Redesigning a two-helix minibinder against a nitroreductase domain protein

Target, a nitroreductase domain-containing protein from Erysipelotrichaceae: MNKEALQLIYQRRSIREFKQDQITNEQLDAVLKAGVLAPSAMNEQTPVIVAVQSQIYRDAVVELKSLGSDKDPFYGAPTIVIVFVPKRRYAALENAVAAQMNMMNAATAAGLASCWVHMPKEIFNQMEGKQLMYAWGLPDNMISVSAMAIGYQAGETPEMPERKKDYIIRV
Starting binder, a 70-residue minibinder: MSEEEEYDVHNIAAMIYFLVLILKLKGLDVKDDKAVVKVAREYYKKDVGNNEEQLQKVIEVLREQLKRLQ

I56 of the target is the residue to notice first: a greasy side chain on a helix, among neighbors that are mostly polar or charged. In the starting model, five binder residues touch it: M15, I16 and L19 from the binder's first helix, and Y43 and D47 from its second. Around it, the target offers acidic residues (D59, E63, E128), nonpolar patches (A60, L64, L132, A135) and a loop at S54 and S66. The binder's first helix runs across most of this surface, while its second covers the stretch from S54 to D59.

Everything here is computed: the structures are models, and each verdict comes from a structure predictor's scoring of the interface, not from a laboratory measurement. Each step below started from the current lead, the best design so far.

1. The first step made the mutation F18I in the binder's first helix. It was predicted to improve binding, and F18I became the current lead. F18 had lain against the target's Q131, L132 and A135; I18 kept the first two and lost A135. Elsewhere, the binder's K26 gained a hydrogen bond to the target's S66. A smaller nonpolar side chain probably still suits the greasy part of this patch, though the contacts don't show whether I18 or the change at K26 mattered more.

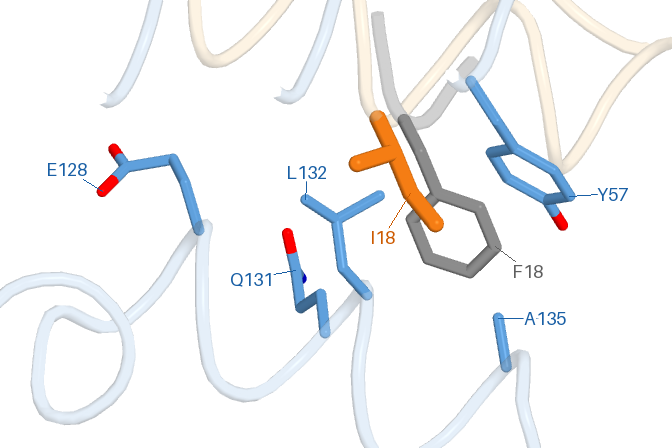
Close-up of F18I, with the old side chain in gray, the new one in orange and target residues Y57, E128, Q131, L132 and A135 in blue. Throughout, dashed lines are the polar contacts of just the one model drawn; the text counts only contacts that most of the models share.

2. Next came L21R/L25K, also in the first helix. Computed binding went up, and the pair was carried forward. L25 had rested on the target's L67 and E128; K25 instead formed a salt bridge with E128 and a hydrogen bond to Q126. Position 21 made only marginal contact before and after, now reaching M127 as well as E128 and Q131. Positive charge beside acidic E128 is a likely reason for the gain, but the two mutations were never separated.

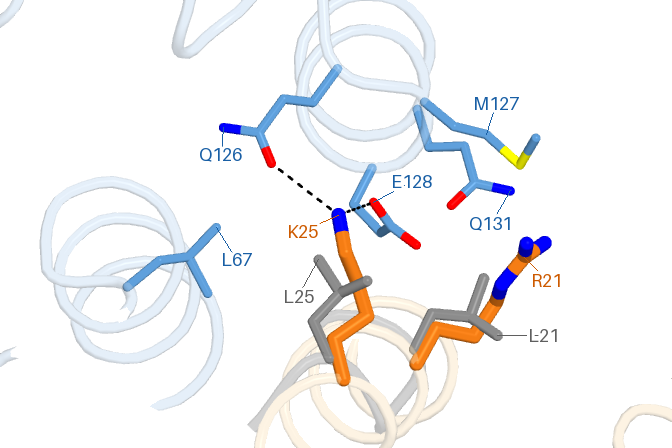
Close-up of L21R/L25K, with target residues L67, Q126, M127, E128 and Q131.

3. Y17Q, one position before I18, was predicted to be severely damaging, so the current lead stayed as it was. Y17 had only grazed the target's Q131, and with Q17 the model could no longer place the binder reliably. So slight a contact doesn't explain so large a loss. The swap does remove an aromatic ring, which may matter in some way the target contacts don't reveal.

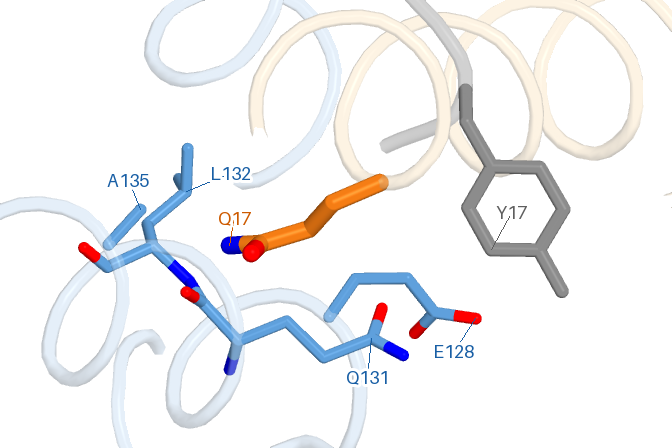
Close-up of Y17Q, the variant laid onto the earlier design's pose, with target residues E128, Q131, L132 and A135.

4. D47S, in the second helix, was expected to be a far weaker binder and was dropped. D47 had been well anchored: it touched the target's S54, Q55 and I56, with hydrogen bonds to S54 and to the backbone of Q55 and I56. No trustworthy placement came back for S47. Serine is polar too, but it is shorter and carries no charge, so it probably can't replace that set of bonds.

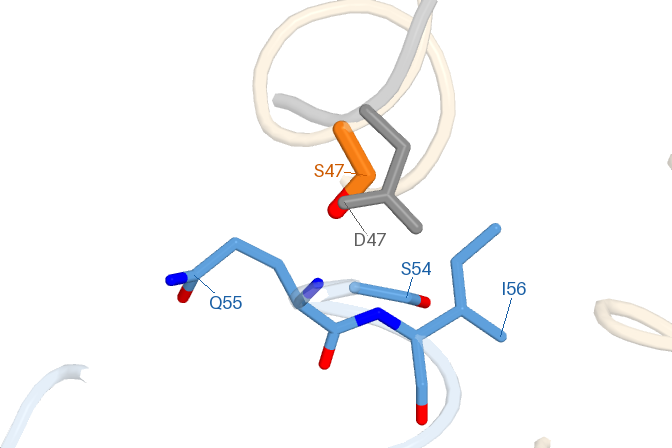
Close-up of D47S, the variant laid onto the earlier design's pose, with target residues S54, Q55 and I56.

5. L23Y, in the first helix, was predicted to bind more weakly, a plain loss rather than a collapse, and the current lead held. L23 had lain against the target's E63, and Y23 did the same; the binder's L19 even picked up a contact with D59. The contact lists therefore don't account for the drop. The larger, more polar tyrosine may simply fit less well here.

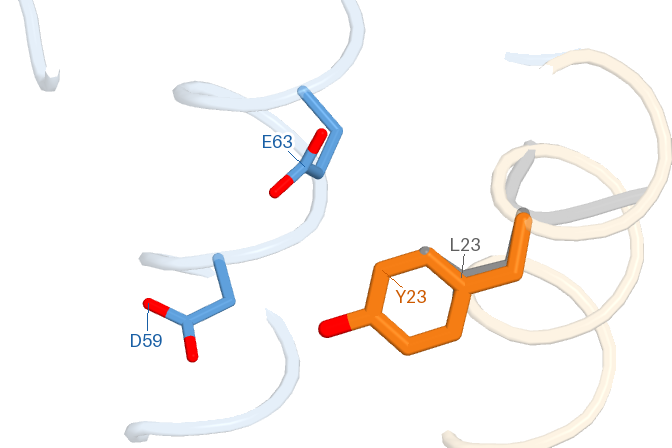
Close-up of L23Y, with target residues D59 and E63.

6. I22P/L23I changed two neighbors in the same helix. Computed binding went down sharply, and neither mutation was kept. I22 had touched the target's A60, E63, L64 and E128, and L23 had touched E63; for the variant, the model gave no dependable interface to read. Proline tends to break helices, which makes it the likelier culprit, but the pair was tested only together.

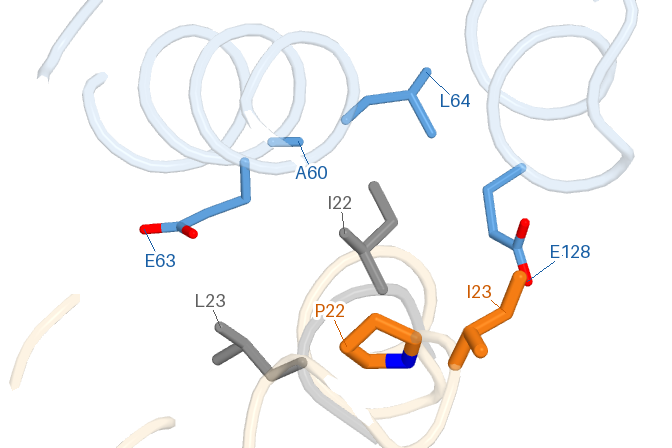
Close-up of I22P/L23I, the variant laid onto the earlier design's pose, with target residues A60, E63, L64 and E128.

7. K46R, in the second helix, was predicted to impair binding badly, and K46 was retained. In the current lead, K46 rested on the target's Q55; the salt bridge to D59 seen in the starting model was no longer present. Arginine keeps the positive charge, so charge alone can't explain the result. The bulkier end of arginine may fit poorly, but with no reliable placement for R46, that stays a guess.

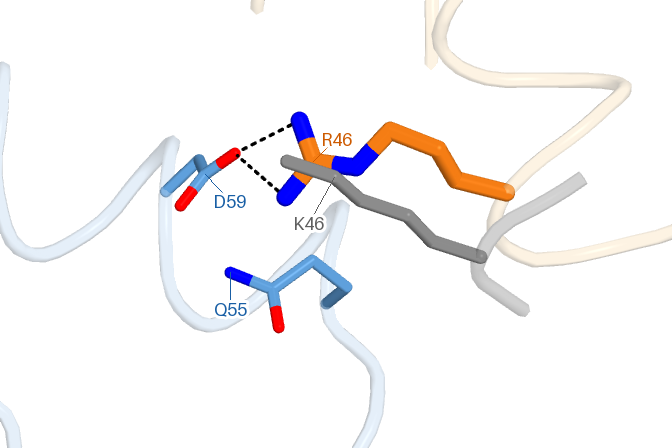
Close-up of K46R, with target residues Q55 and D59.

8. E42D/D47E, both in the second helix, was predicted to be advantageous, and the pair joined the current lead. Position 42 had no steady contact with the target either before or after. E47 kept D47's hydrogen bonds to S54 and to the backbone of Q55 and I56, and still touched S54 and I56, though it no longer lay against Q55. The longer acid evidently preserves the polar anchor, but the contacts don't say why the pair scored better, or which mutation was responsible.

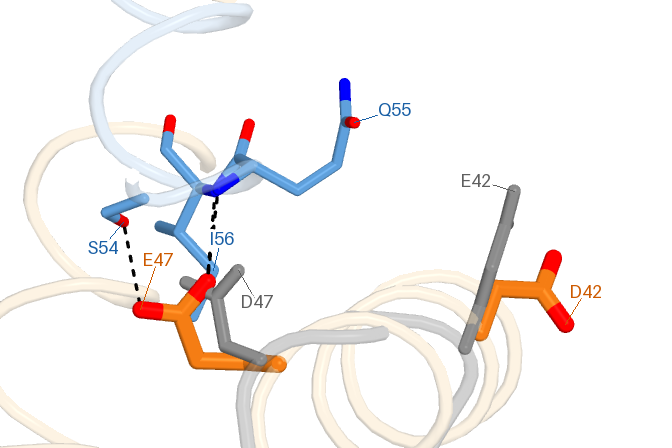
Close-up of E42D/D47E, with target residues S54, Q55 and I56.

9. Y43W/E47D changed one residue and returned another to its starting identity. The double mutant was expected to be a much weaker binder, and the current lead was unchanged. Y43 had touched the target's Q55, I56 and D59, with a hydrogen bond to D59, while E47 held S54 and the nearby backbone. Aspartate had served at position 47 in earlier leads, so suspicion leans toward the bulkier tryptophan, though no variant tested it alone.

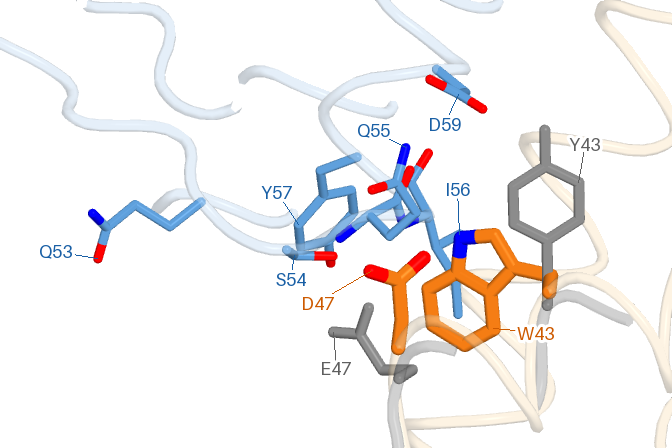
Close-up of Y43W/E47D, the variant laid onto the earlier design's pose, with target residues Q53, S54, Q55, I56, Y57 and D59.

10. I22M/Y43F touched both helices. It was predicted to bind far more weakly and was set aside. I22 had contacted A60, E63, L64 and E128 of the target, and Y43 had hydrogen-bonded to D59. Phenylalanine keeps the ring but has no hydroxyl, so that bond would probably be lost. Methionine is nonpolar like isoleucine but more flexible, and its share of the damage is unknown.

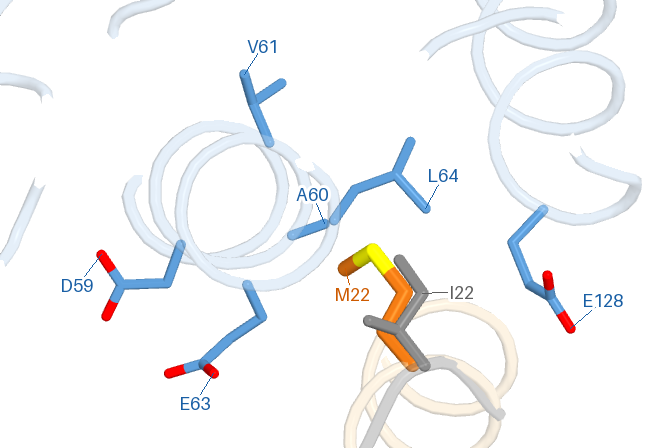
Close-up of I22M, the variant laid onto the earlier design's pose, with target residues D59, A60, V61, E63, L64 and E128.

11. I16E/K46E put two acids into the interface, one on each helix. The pair was predicted to be highly damaging, so both original residues remained. I16 had rested on the target's I56 and K46 on Q55; neither glutamate could be placed with any certainty. A charged side chain is a poor partner for greasy I56, and negative charge near D59 is probably unwelcome too. Which mutation did more harm can't be told.

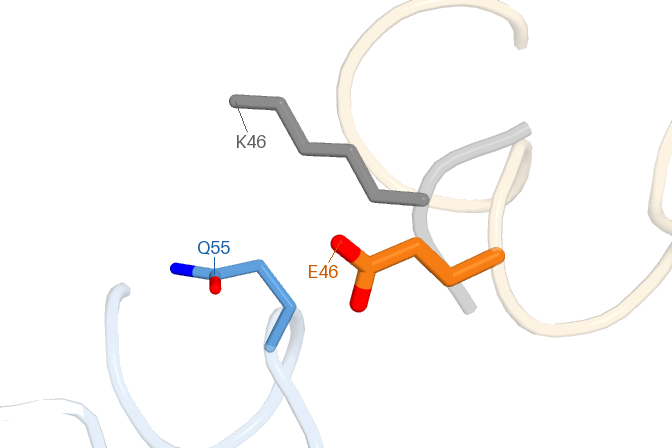
Close-up of K46E, the variant laid onto the earlier design's pose, with target residue Q55.

12. M15L/K26R, both in the first helix, sent computed binding down by a wide margin, and the current lead stood. M15 had touched the target's I56 and Y57. K26 had made a salt bridge with E63, plus hydrogen bonds to S66 and to the backbone of both residues. Both replacements are conservative, in greasiness and in charge respectively, so the size of the loss is surprising. It suggests that shape matters at one position or both.

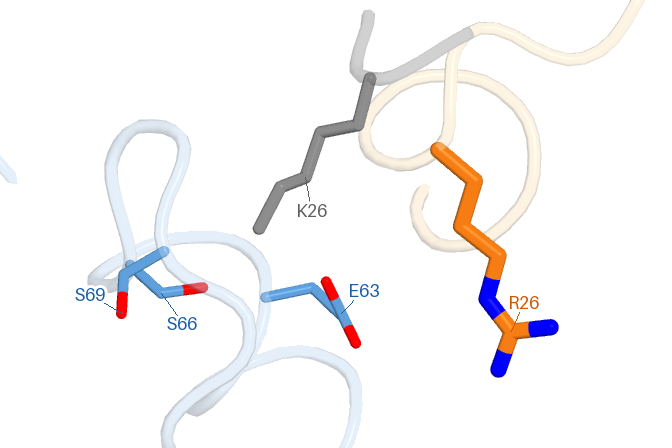
Close-up of K26R, the variant laid onto the earlier design's pose, with target residues E63, S66 and S69.

13. K46G, a single mutation in the second helix, was predicted to impair binding severely and went no further. Glycine has no side chain to rest on the target's Q55, and it also tends to loosen helices. Either effect could contribute, and the model offered no firm pose that might separate them.

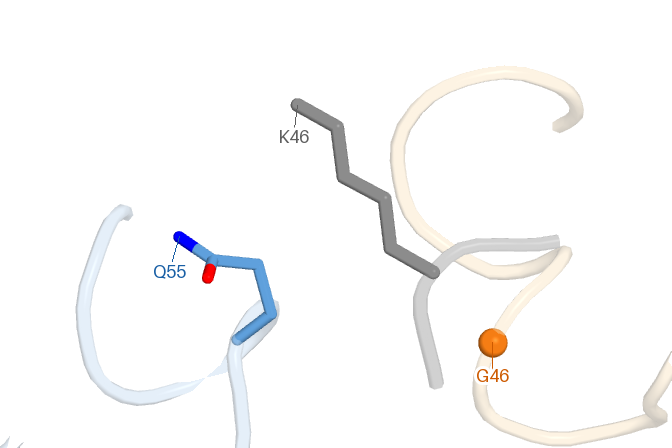
Close-up of K46G, the variant laid onto the earlier design's pose, with target residue Q55.

14. L23K was expected to be a much weaker binder, leaving L23 in place. On charge alone, a lysine next to the target's E63 might look attractive, yet the confident interface disappeared. The likely reading is that this position needs a nonpolar side chain more than another positive charge, since K26 already pairs with E63.

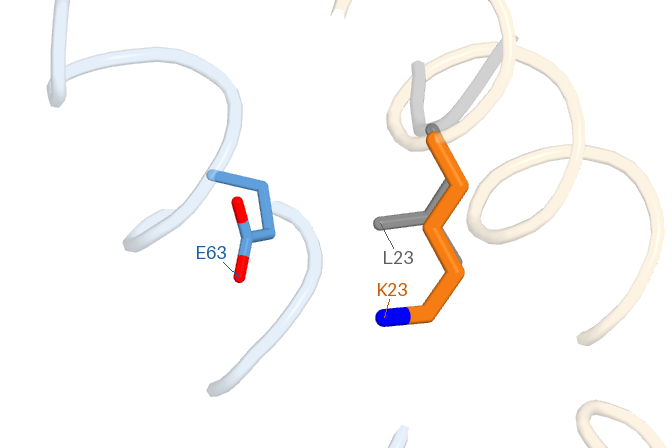
Close-up of L23K, the variant laid onto the earlier design's pose, with target residue E63.

15. M15V/R21S, in the first helix, was predicted to be strongly damaging, and the current lead persisted. M15 had covered the target's I56 and Y57, while R21 by now formed a salt bridge with E128. Serine can't carry that charge, and valine is shorter than methionine, so both contacts were probably weakened. Their separate costs were not measured.

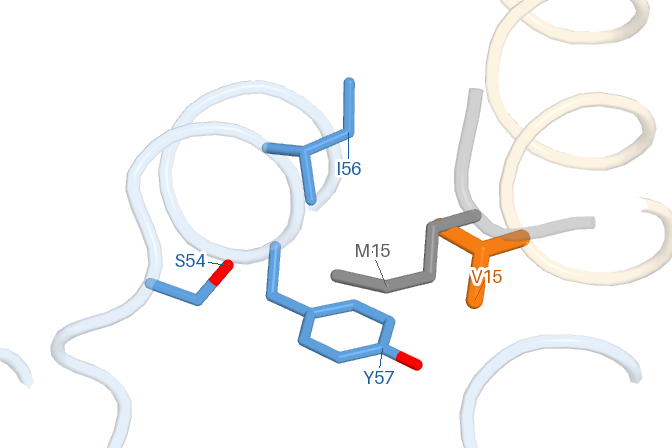
Close-up of M15V, with target residues S54, I56 and Y57.

16. L19V/K26Q, again in the first helix, was predicted to bind far more weakly and was not adopted. L19 had touched the target's I56 and A60, and K26 had held E63 and S66. Glutamine is polar but uncharged, so it can't form the salt bridge with E63; valine is smaller than leucine and may fill less space. The two effects remain entangled.

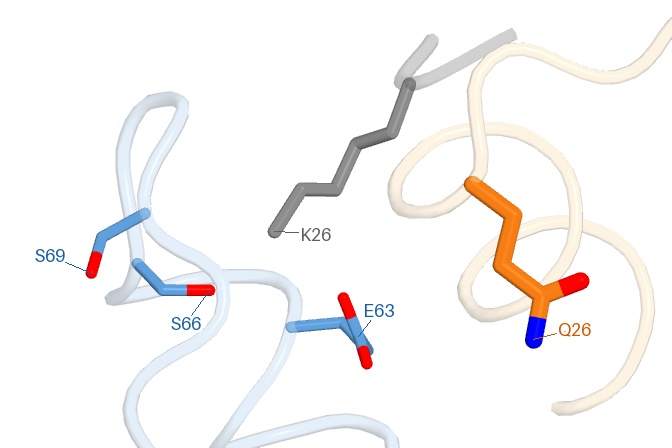
Close-up of K26Q, the variant laid onto the earlier design's pose, with target residues E63, S66 and S69.

The overall best was therefore the lead from step 8, carrying F18I/L21R/L25K/E42D/D47E. It is predicted to bind much more tightly than the starting design.

Final design: MSEEEEYDVHNIAAMIYILVRILKKKGLDVKDDKAVVKVARDYYKKEVGNNEEQLQKVIEVLREQLKRLQ

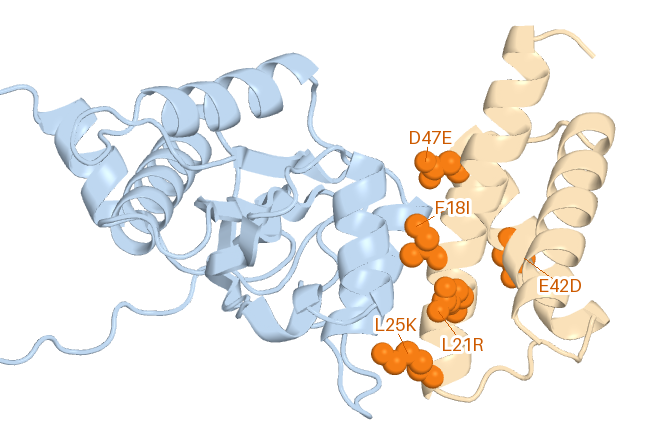
The whole final complex, target in pale blue and binder in pale orange, with the side chains that differ from the start shown as orange spheres.

What this target wants from a binder, as far as the predictions go, is a greasy first helix edged with positive charge and a second helix that supplies polar anchors. Around I56, Y57 and A60, they favor the nonpolar side chains M15, I16, L19 and I22; every replacement tried there lost heavily, though always alongside a second mutation. L23 has firmer support, since tyrosine and lysine each did worse alone. At position 18, isoleucine was preferred to phenylalanine.

Facing the acids, the predictions favor K26 near E63, and R21 and K25 near E128, although no variant isolated any of the three. On the second helix, position 47 calls for an acid that can hydrogen-bond to S54 and the neighboring backbone: serine failed alone, while both aspartate and glutamate appeared in successful leads. Y43 seems to need both its ring and its hydroxyl, a lesson drawn only from paired mutations. K46 should stay lysine, since arginine and glycine each failed alone, for reasons its single contact with Q55 doesn't settle. Y17 is also best left alone, despite its slight contact.

The things to avoid are acids facing I56 or D59, helix breakers within the interface, and the assumption that a similar side chain will be a safe substitute.